# A nanobody against an actinomycete HNH endonuclease protein

## The starting pose

The target was an HNH endonuclease signature motif containing protein from Actinomycetes, possibly shown here as a single domain. HNH endonucleases are enzymes that cut nucleic acids. The binder was a nanobody, numbered sequentially along its chain rather than by an antibody scheme.

Target: MVGPCWTWTGYRDRDGYGRFSVQGRTYMAHRYAYSQLVGQIPPGLVLDHLCRNPGCVNPDHLEPVTPAENTRRSEPAKRTHCIRGHEFTPANTYFRTPASDGVRQCRACNSDAVARYKARKKEPQAA

Starting design: QVQLQESGGGLVQPGGSLRLSCAASGFTFSIAAMRWYRQAPGEEREFVAFISGSGSKTNYADSVKGRFTISRDNGKNTLYLQMNSLKPEDTAVYFCVAIDPRLNPSWGQGTQVTVSS

Here is the predicted structure of the unmutated complex.
Amino acid sequence: MVGPCWTWTGYRDRDGYGRFSVQGRTYMAHRYAYSQLVGQIPPGLVLDHLCRNPGCVNPDHLEPVTPAENTRRSEPAKRTHCIRGHEFTPANTYFRTPASDGVRQCRACNSDAVARYKARKKEPQAA
Amino acid sequence: QVQLQESGGGLVQPGGSLRLSCAASGFTFSIAAMRWYRQAPGEEREFVAFISGSGSKTNYADSVKGRFTISRDNGKNTLYLQMNSLKPEDTAVYFCVAIDPRLNPSWGQGTQVTVSS
């Protein structure tokens, strides 16, 4: 991967892709950035994130590929980042045994979810 | 403090060649995507060429494909546009544009290219 990710700072959907709306039309940020900076995405192709960060809009990290090739490349074992864009470093990766069935889990996502849960529980519960 | 300085413009006969340069400073050149635009008198600015930060991706307007080549030297913080087989229709002020990772454009001052017999 050449250069840093250009991580989208606006809204990101549940799969980690940046999205925005202009005049009632919704755009995927990486497709929009590619089309504005590089040029038309060939018909029938999708953009694969070579960096495995779905929030990245850096054209150097994007490759037009067939939907079938994109699916093949996105196999769970090959992912470098979780669906929210956190990198699977050794420090950020854990396994729930046996419930994870060997599938990597993201510590940052878990920490964020726990923090959101605790924030909703700030009021005392019945004694 | 982004600074972009174009040079290499001038007067050339049809069929001739010019090489434009854009010297960049005040930012990390190698991570920015770069573009050339041009504007003829009385016309809107027109996209000419694009190059990614690494140089691995390029694209051109249909009107210049096969005649113009964009390149960059990240060691010298310089963007280039090689213009061959020049036509009177290529007469314009040429601008380099830097696109940072937040997608913010920064524009150069422009250099005049005039193609006339």

No binding was measured: a structure prediction model supplied the poses, and the effect of each sequence change was inferred from its confidence in the interface.

In the starting pose, all three binder loops met the target. CDR3 put I99 on the target's L37, P101 on W6, and L103 on W6 and V57. CDR1 placed I31 against the target's P4, while R35 lay on L37 and hydrogen-bonded to the backbone of Q36 and L37. CDR2 did the most varied work. Its F50 covered L37, V38 and P59, and K57 rested on Y34 and P59 while its side chain bonded to the backbone of P59 and L62. N59 held V38 in a similar way. Finally, S52, G53, S54 and S56 clustered around one acidic target residue, D60, with S54 also touching V2.

## CDR3 and CDR1 around W6

The first mutant carried R102N, in CDR3. The outcome of R102N was no real change in predicted binding to the target, and the template stayed as it was. R102 had no lasting contact with the target, and neither did N102. Exchanging a long, charged side chain for a short polar one probably mattered little because the position faces no particular partner.

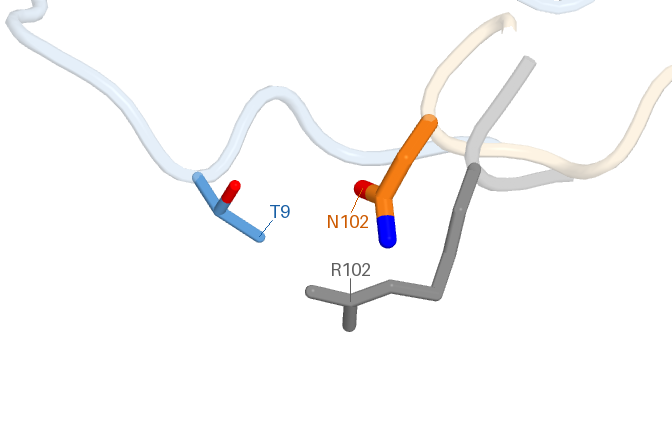
Close-up of R102N, with the old side chain in gray, the new one in orange and the target's T9 in blue. These views use one predicted model apiece and draw its polar contacts as dashes; the text goes by what most predictions agree on, which may be fewer bonds.

The next mutant joined CDR2 to CDR3 with N59K/P101W. With N59K/P101W applied, binding to the target was presumably reduced, and by a large margin; the template was kept. N59 had bonded to the backbone of the target's V38 and rested on its side chain, while P101 had covered W6. The model found no reliable placement for either replacement. Both edits brought in a much larger side chain, which may not have fitted, but the pair cannot say which one did the harm.

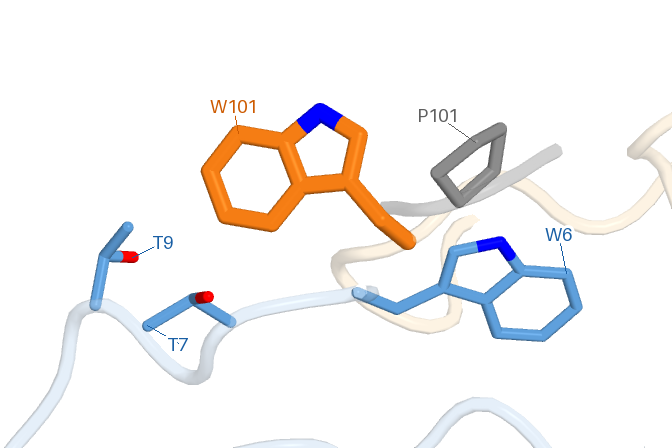
Close-up of P101W near the target's W6, T7 and T9.

A33L followed, a single edit in CDR1. The A33L variant's engagement with the target likely faded, a plain loss by prediction, and the template was unchanged. A33 had only grazed the target's W6, and L33 could not be placed with confidence. Leucine is greasy enough for an aromatic neighbor, so the likelier problem is size: the small alanine may sit where there is little spare room.

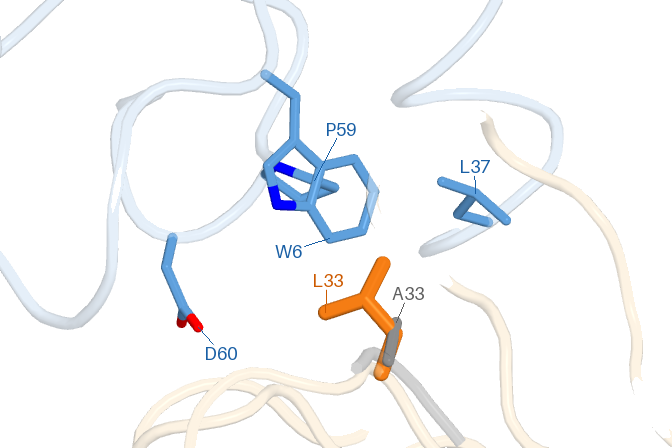
Close-up of A33L near the target's W6, L37, P59 and D60.

## The D60 corner and CDR3

S56A tested one of the CDR2 serines near D60. The outcome of S56A was no real change in predicted binding, so the template was not replaced. S56 had hydrogen-bonded to the target's D60, and A56 could manage only a faint touch there. The lost bond seems to have been dispensable, perhaps because S52, G53 and S54 also bonded to D60.

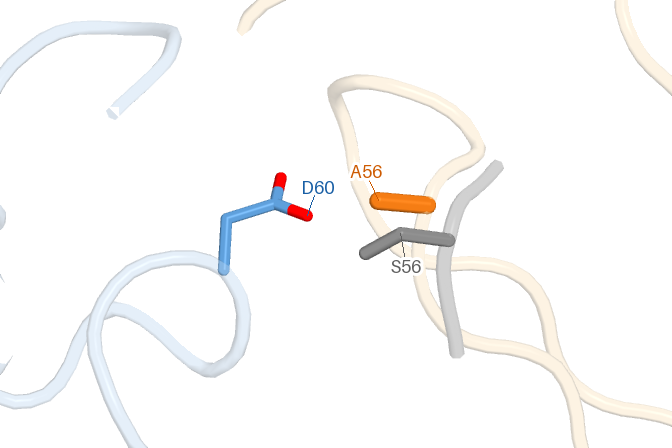
Close-up of S56A beside the target's D60.

Attention returned to CDR3 with P101R/L103Q. With P101R/L103Q applied, binding to the target was presumably much reduced, and the template remained in place. P101 had lain on the target's W6, and L103 on W6 and V57. Neither R101 nor Q103 received a trustworthy position. The two edits replaced nonpolar side chains with polar ones beside a largely nonpolar surface, a plausible reason for the drop, though their effects were not separated.

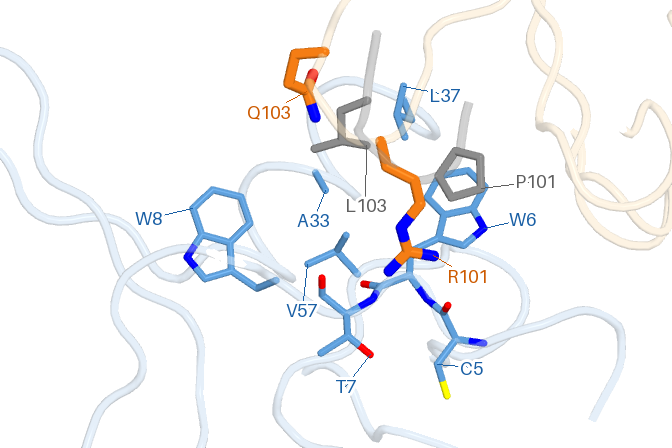
Close-up of P101R and L103Q, laid onto the earlier design's pose, near the target's C5, W6, T7, W8, A33, L37 and V57.

S54V came next, in CDR2. The S54V variant's engagement with the target likely intensified, a plain predicted gain, and V54 entered the template. S54 had touched the target's V2 and bonded to D60 through both backbone and side chain. V54 gave up the side-chain bond, kept the backbone one, and rested on both V2 and D60. Valine's nonpolar surface probably suits V2. Elsewhere, A33 now lay on W6, S56 added a backbone bond to D60, and K57 reached V38.

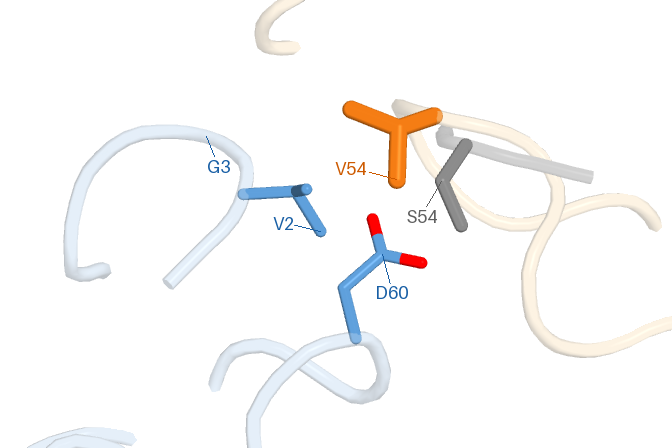
Close-up of S54V near the target's V2, G3 and D60.

## CDR1 beside P4, and the CDR3 loop

In CDR1, I31D was the next edit. The outcome of I31D was a plain gain in predicted binding to the target, and D31 was carried forward. In the template, I31 had rested on the target's P4 and made a backbone hydrogen bond to W6. D31 kept the P4 contact but lost that bond, so the contacts alone do not account for the gain. One possibility is charge: the target is rich in arginine and lysine, and a new acid could be favorable at a distance.

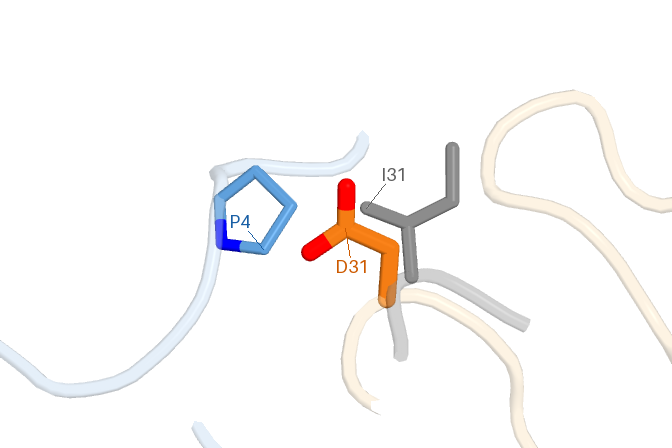
Close-up of I31D beside the target's P4.

D100F then changed the middle of CDR3. With D100F applied, binding to the target was presumably reduced, by a large margin, and D100 was retained. D100 had only brushed the target's W6, and F100 had no dependable placement. So slight a contact does not explain so large a drop. The edit removed a negative charge and added an aromatic ring, and either change may have disturbed the loop.

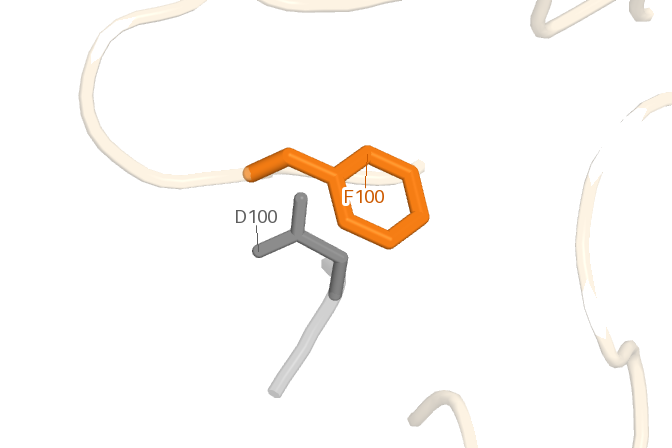
Close-up of D100F, laid onto the earlier design's pose, with no target residue near enough to be drawn.

The same edit reappeared in a triple mutant, I99L/D100F/L103M. The I99L/D100F/L103M variant's engagement with the target likely faded, a plain loss, and the template was not altered. I99 had rested on the target's L37, and L103 on W6. L99 made only light contact with W6 and L37, while F100 and M103 had no lasting partner. Weaker nonpolar contact is a reasonable explanation, but no single edit can be blamed.

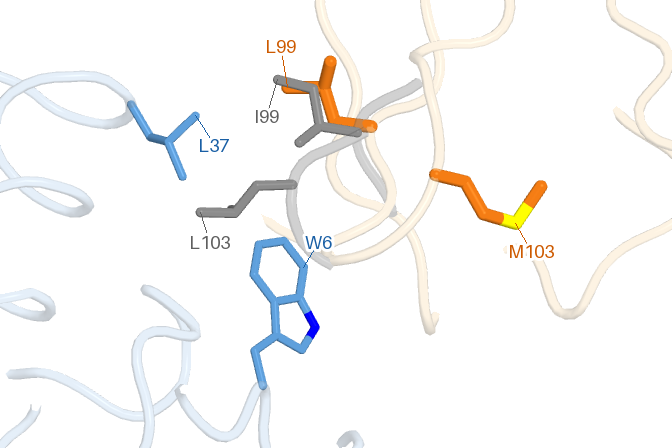
Close-up of I99L and L103M near the target's W6 and L37.

## CDR1 and CDR2 together

D31I/A33L/K57R combined two CDR1 edits with one in CDR2. The outcome of D31I/A33L/K57R was a large loss of predicted binding to the target, and none of the three was kept. D31 had lain on the target's P4 and A33 on W6. K57 had covered Y34, V38 and P59 while bonding to the backbone of P59 and L62. None of the new side chains was placed reliably. Leucine's extra bulk at position 33 may have contributed, as A33L had already looked unfavorable alone, but the shares of the other two edits are unknown.

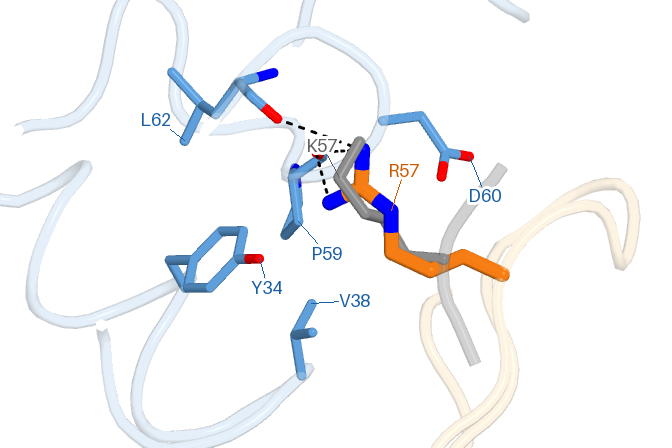
Close-up of K57R near the target's Y34, V38, P59, D60 and L62.

Another mixed mutant, D31L/S52K/V54N, followed. With D31L/S52K/V54N applied, binding to the target was presumably much reduced, and the template stood. D31 had rested on the target's P4, S52 had bonded to D60, and V54 had lain on V2 and D60 with a backbone bond to the latter. The model was unsure of all three replacements. A lysine might be expected to attract the acidic D60, yet that possible benefit did not save the combination. The contacts cannot show which edit was responsible.

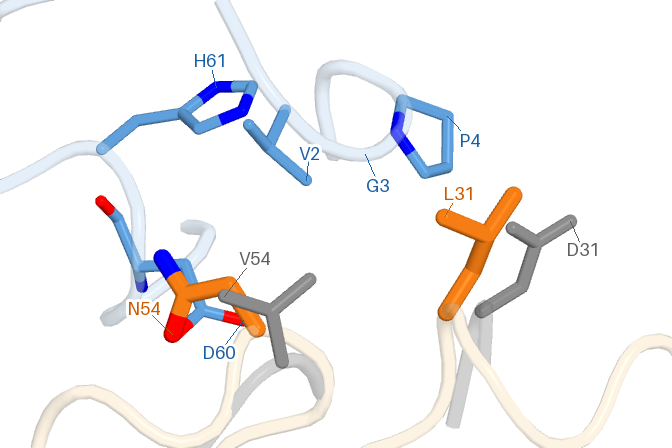
Close-up of D31L and V54N, laid onto the earlier design's pose, near the target's V2, G3, P4, D60 and H61.

## CDR3 between L37 and W6

I99L was now tried alone. The I99L variant's engagement with the target likely faded, and by a large margin, so I99 stayed in the template. I99 had rested firmly on the target's L37, whereas L99 only skimmed it. The two side chains are equally greasy and contain the same number of atoms, so their different branching is the likelier cause in this setting.

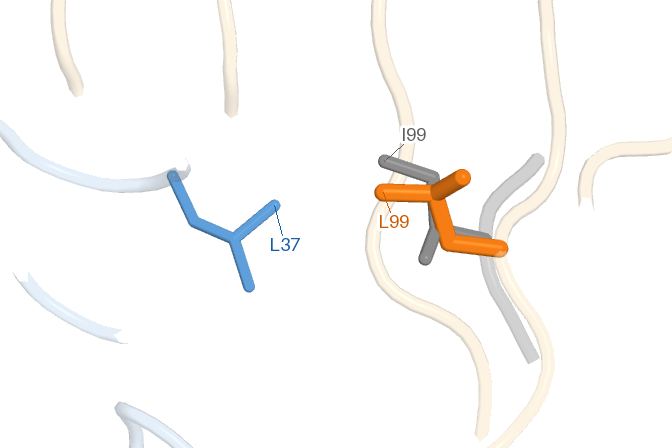
Close-up of I99L beside the target's L37.

D100Y put a different aromatic residue at position 100. The outcome of D100Y was a large loss of predicted binding to the target, and D100 remained. D100's light touch on the target's W6 disappeared, Y100 found no steady partner, and nearby L103 lost its contact with W6. Like phenylalanine, tyrosine is bulky and lacks aspartate's charge, so either property may have unsettled CDR3.

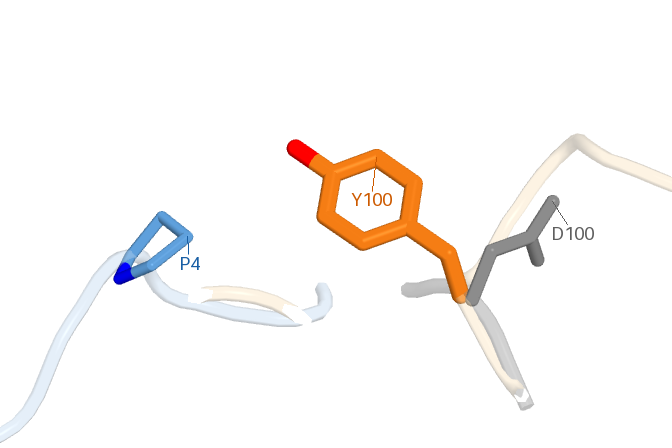
Close-up of D100Y near the target's P4.

D100F then returned with a companion as D100F/P105E. With D100F/P105E applied, binding to the target was presumably enhanced, a plain gain, and both edits joined the template. F100 grazed the target's W6 much as D100 had, and E105, like P105, had no lasting contact. The visible difference was at I99, which now also lay on W6. D100F alone had looked very poor in this same template, so its effect evidently depended on P105E. The glutamate restored the negative charge lost at position 100, which may have helped, but P105E was never tested by itself.

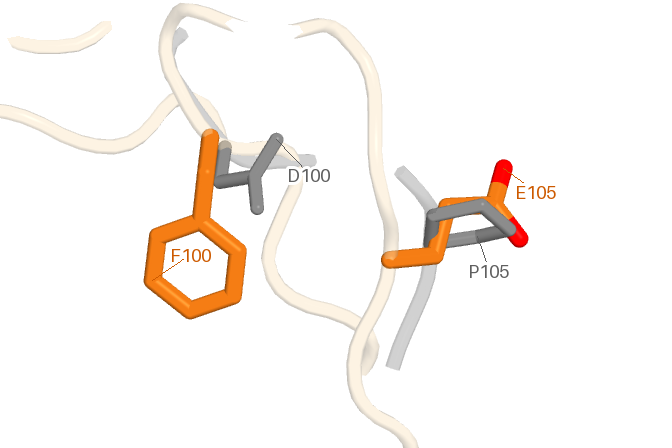
Close-up of D100F and P105E, with no target residue near enough to be drawn.

## CDR2 across the helices, and CDR3

K57W/N59F placed two aromatic residues in CDR2. The K57W/N59F variant's engagement with the target likely faded, a large predicted loss, and the template was left alone. K57 had spanned the target's Y34, V38 and P59 and bonded to the backbone of P59 and L62, while N59 had bonded to the backbone of V38 and rested on its side chain. Neither aromatic had a credible placement. Phenylalanine cannot form side-chain hydrogen bonds and tryptophan offers only one donor, so lost polar contact is a likely factor.

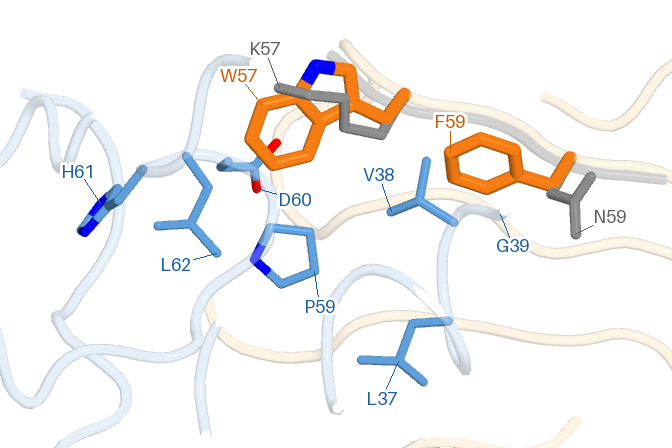
Close-up of K57W and N59F, laid onto the earlier design's pose, near the target's L37, V38, G39, P59, D60, H61 and L62.

V54T/S56R/P101I changed CDR2 and CDR3 together. The outcome of V54T/S56R/P101I was a plain loss of predicted binding to the target, and the template was retained. T54 kept V54's contacts with the target's V2 and D60 and added a side-chain bond to D60. I101 spread over P4, C5 and W6, where P101 had touched only W6. R56, however, barely met V2 and D60 and lost both of S56's bonds to D60. S56A had shown that losing a bond there could be harmless, so these contacts do not really explain the decline.

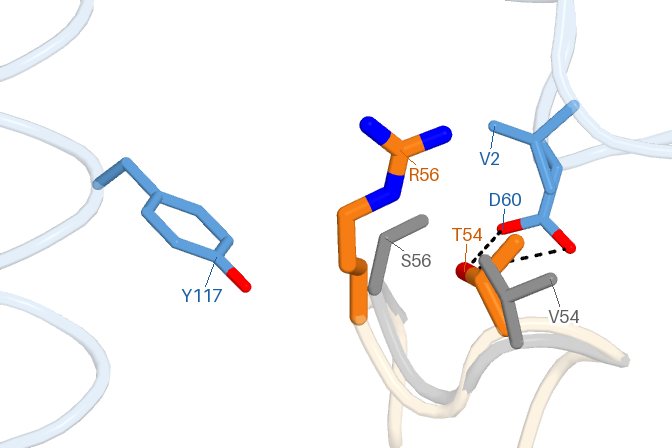
Close-up of V54T and S56R, with the old binder laid onto the new pose, near the target's V2, D60 and Y117.

V54S/S56M/I99L was another triple mutant across the same two loops. With V54S/S56M/I99L applied, binding to the target was presumably enhanced, a plain gain, and all three edits were carried forward. S54 regained its side-chain bond to the target's D60 while keeping the backbone bond and the V2 contact. M56 only brushed D60. L99 rested on both W6 and L37, where I99 had covered W6 alone. R35 lost its bond to the backbone of Q36. Broader nonpolar contact from L99 may have helped, although the same edit had looked very poor before F100 and E105 were present, and the three contributions remain unseparated.

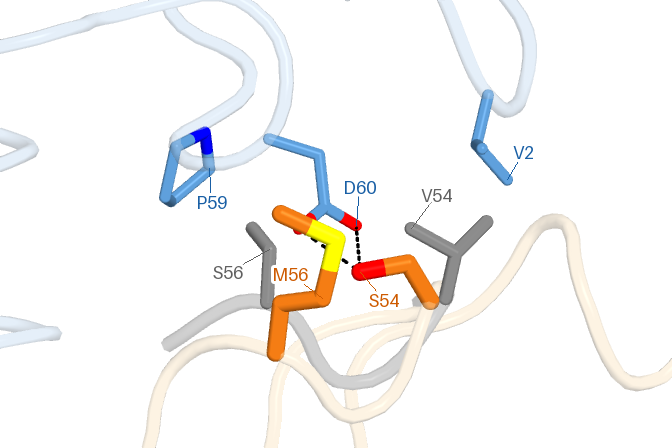
Close-up of V54S and S56M near the target's V2, P59 and D60.

S52N/M56N/P101W was built on that template. The S52N/M56N/P101W variant's engagement with the target likely faded, by a large margin, and the template was unchanged. S52 had bonded to the target's D60, M56 had touched it lightly, and P101 had lain on W6. None of the replacements was positioned with confidence. Tryptophan's size at position 101 is one possible cause, since P101W had also been part of an earlier poor combination, but the other edits could have contributed.

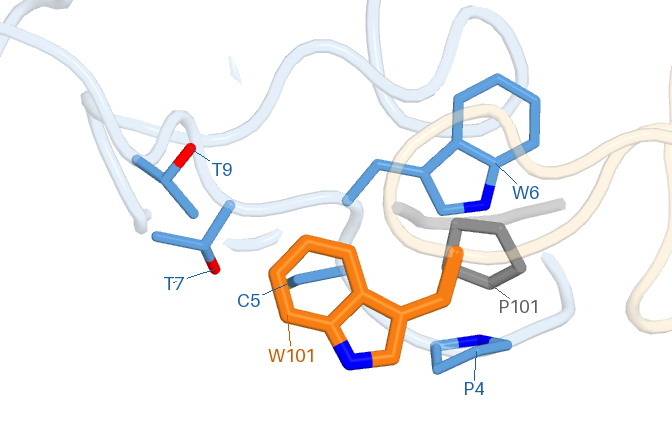
Close-up of P101W near the target's P4, C5, W6, T7 and T9.

The best design overall was therefore the V54S/S56M/I99L mutant. It differed from the starting design by I31D, S56M, I99L, D100F and P105E, with position 54 back to serine, and its predicted binding was far better.

Final design: QVQLQESGGGLVQPGGSLRLSCAASGFTFSDAAMRWYRQAPGEEREFVAFISGSGMKTNYADSVKGRFTISRDNGKNTLYLQMNSLKPEDTAVYFCVALFPRLNESWGQGTQVTVSS

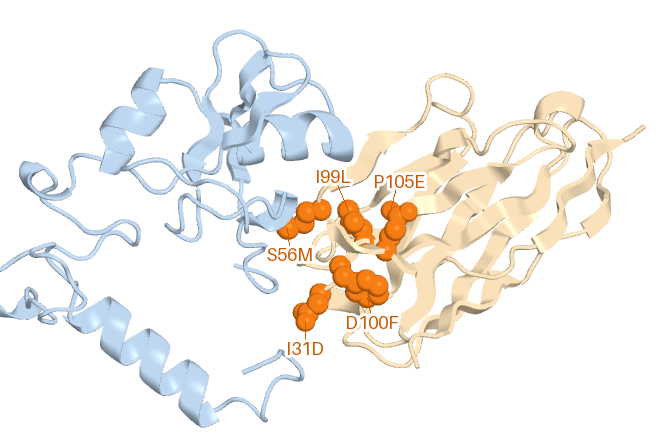
The whole final complex, with the target in pale blue, the binder in pale orange and the side chains that differ from the start as orange spheres.

## What this target wants from a binder

The predictions favor a nonpolar CDR3 face over the target's W6 and L37. P101 and L103 are best kept: every mutant that changed either one lost ground, though always alongside other edits. Position 99 needs a greasy side chain, but the choice depends on its surroundings. Leucine did poorly alone beside D100, then appeared in a successful combination once F100 and E105 were present. An aromatic residue at position 100 is risky without a compensating change. Position 102 tolerated a swap to asparagine.

Around the target's D60, small polar residues and backbone hydrogen bonds suit CDR2. S52 is worth keeping, though its replacements were tested only in groups. Position 54 accepted serine or valine, both of which also reached V2. Position 56 is more forgiving: alanine was neutral, and methionine was part of a gain.

K57 and N59 combine side-chain hydrogen bonds with nonpolar contact along Y34, V38, P59 and L62. Their replacements all fell in losing combinations, so keeping both is the cautious choice. In CDR1, A33 should stay small beside W6, and aspartate is favored at position 31, beside P4. Above all, avoid bulky additions where the fit is close, and retest an edit when its neighbors change.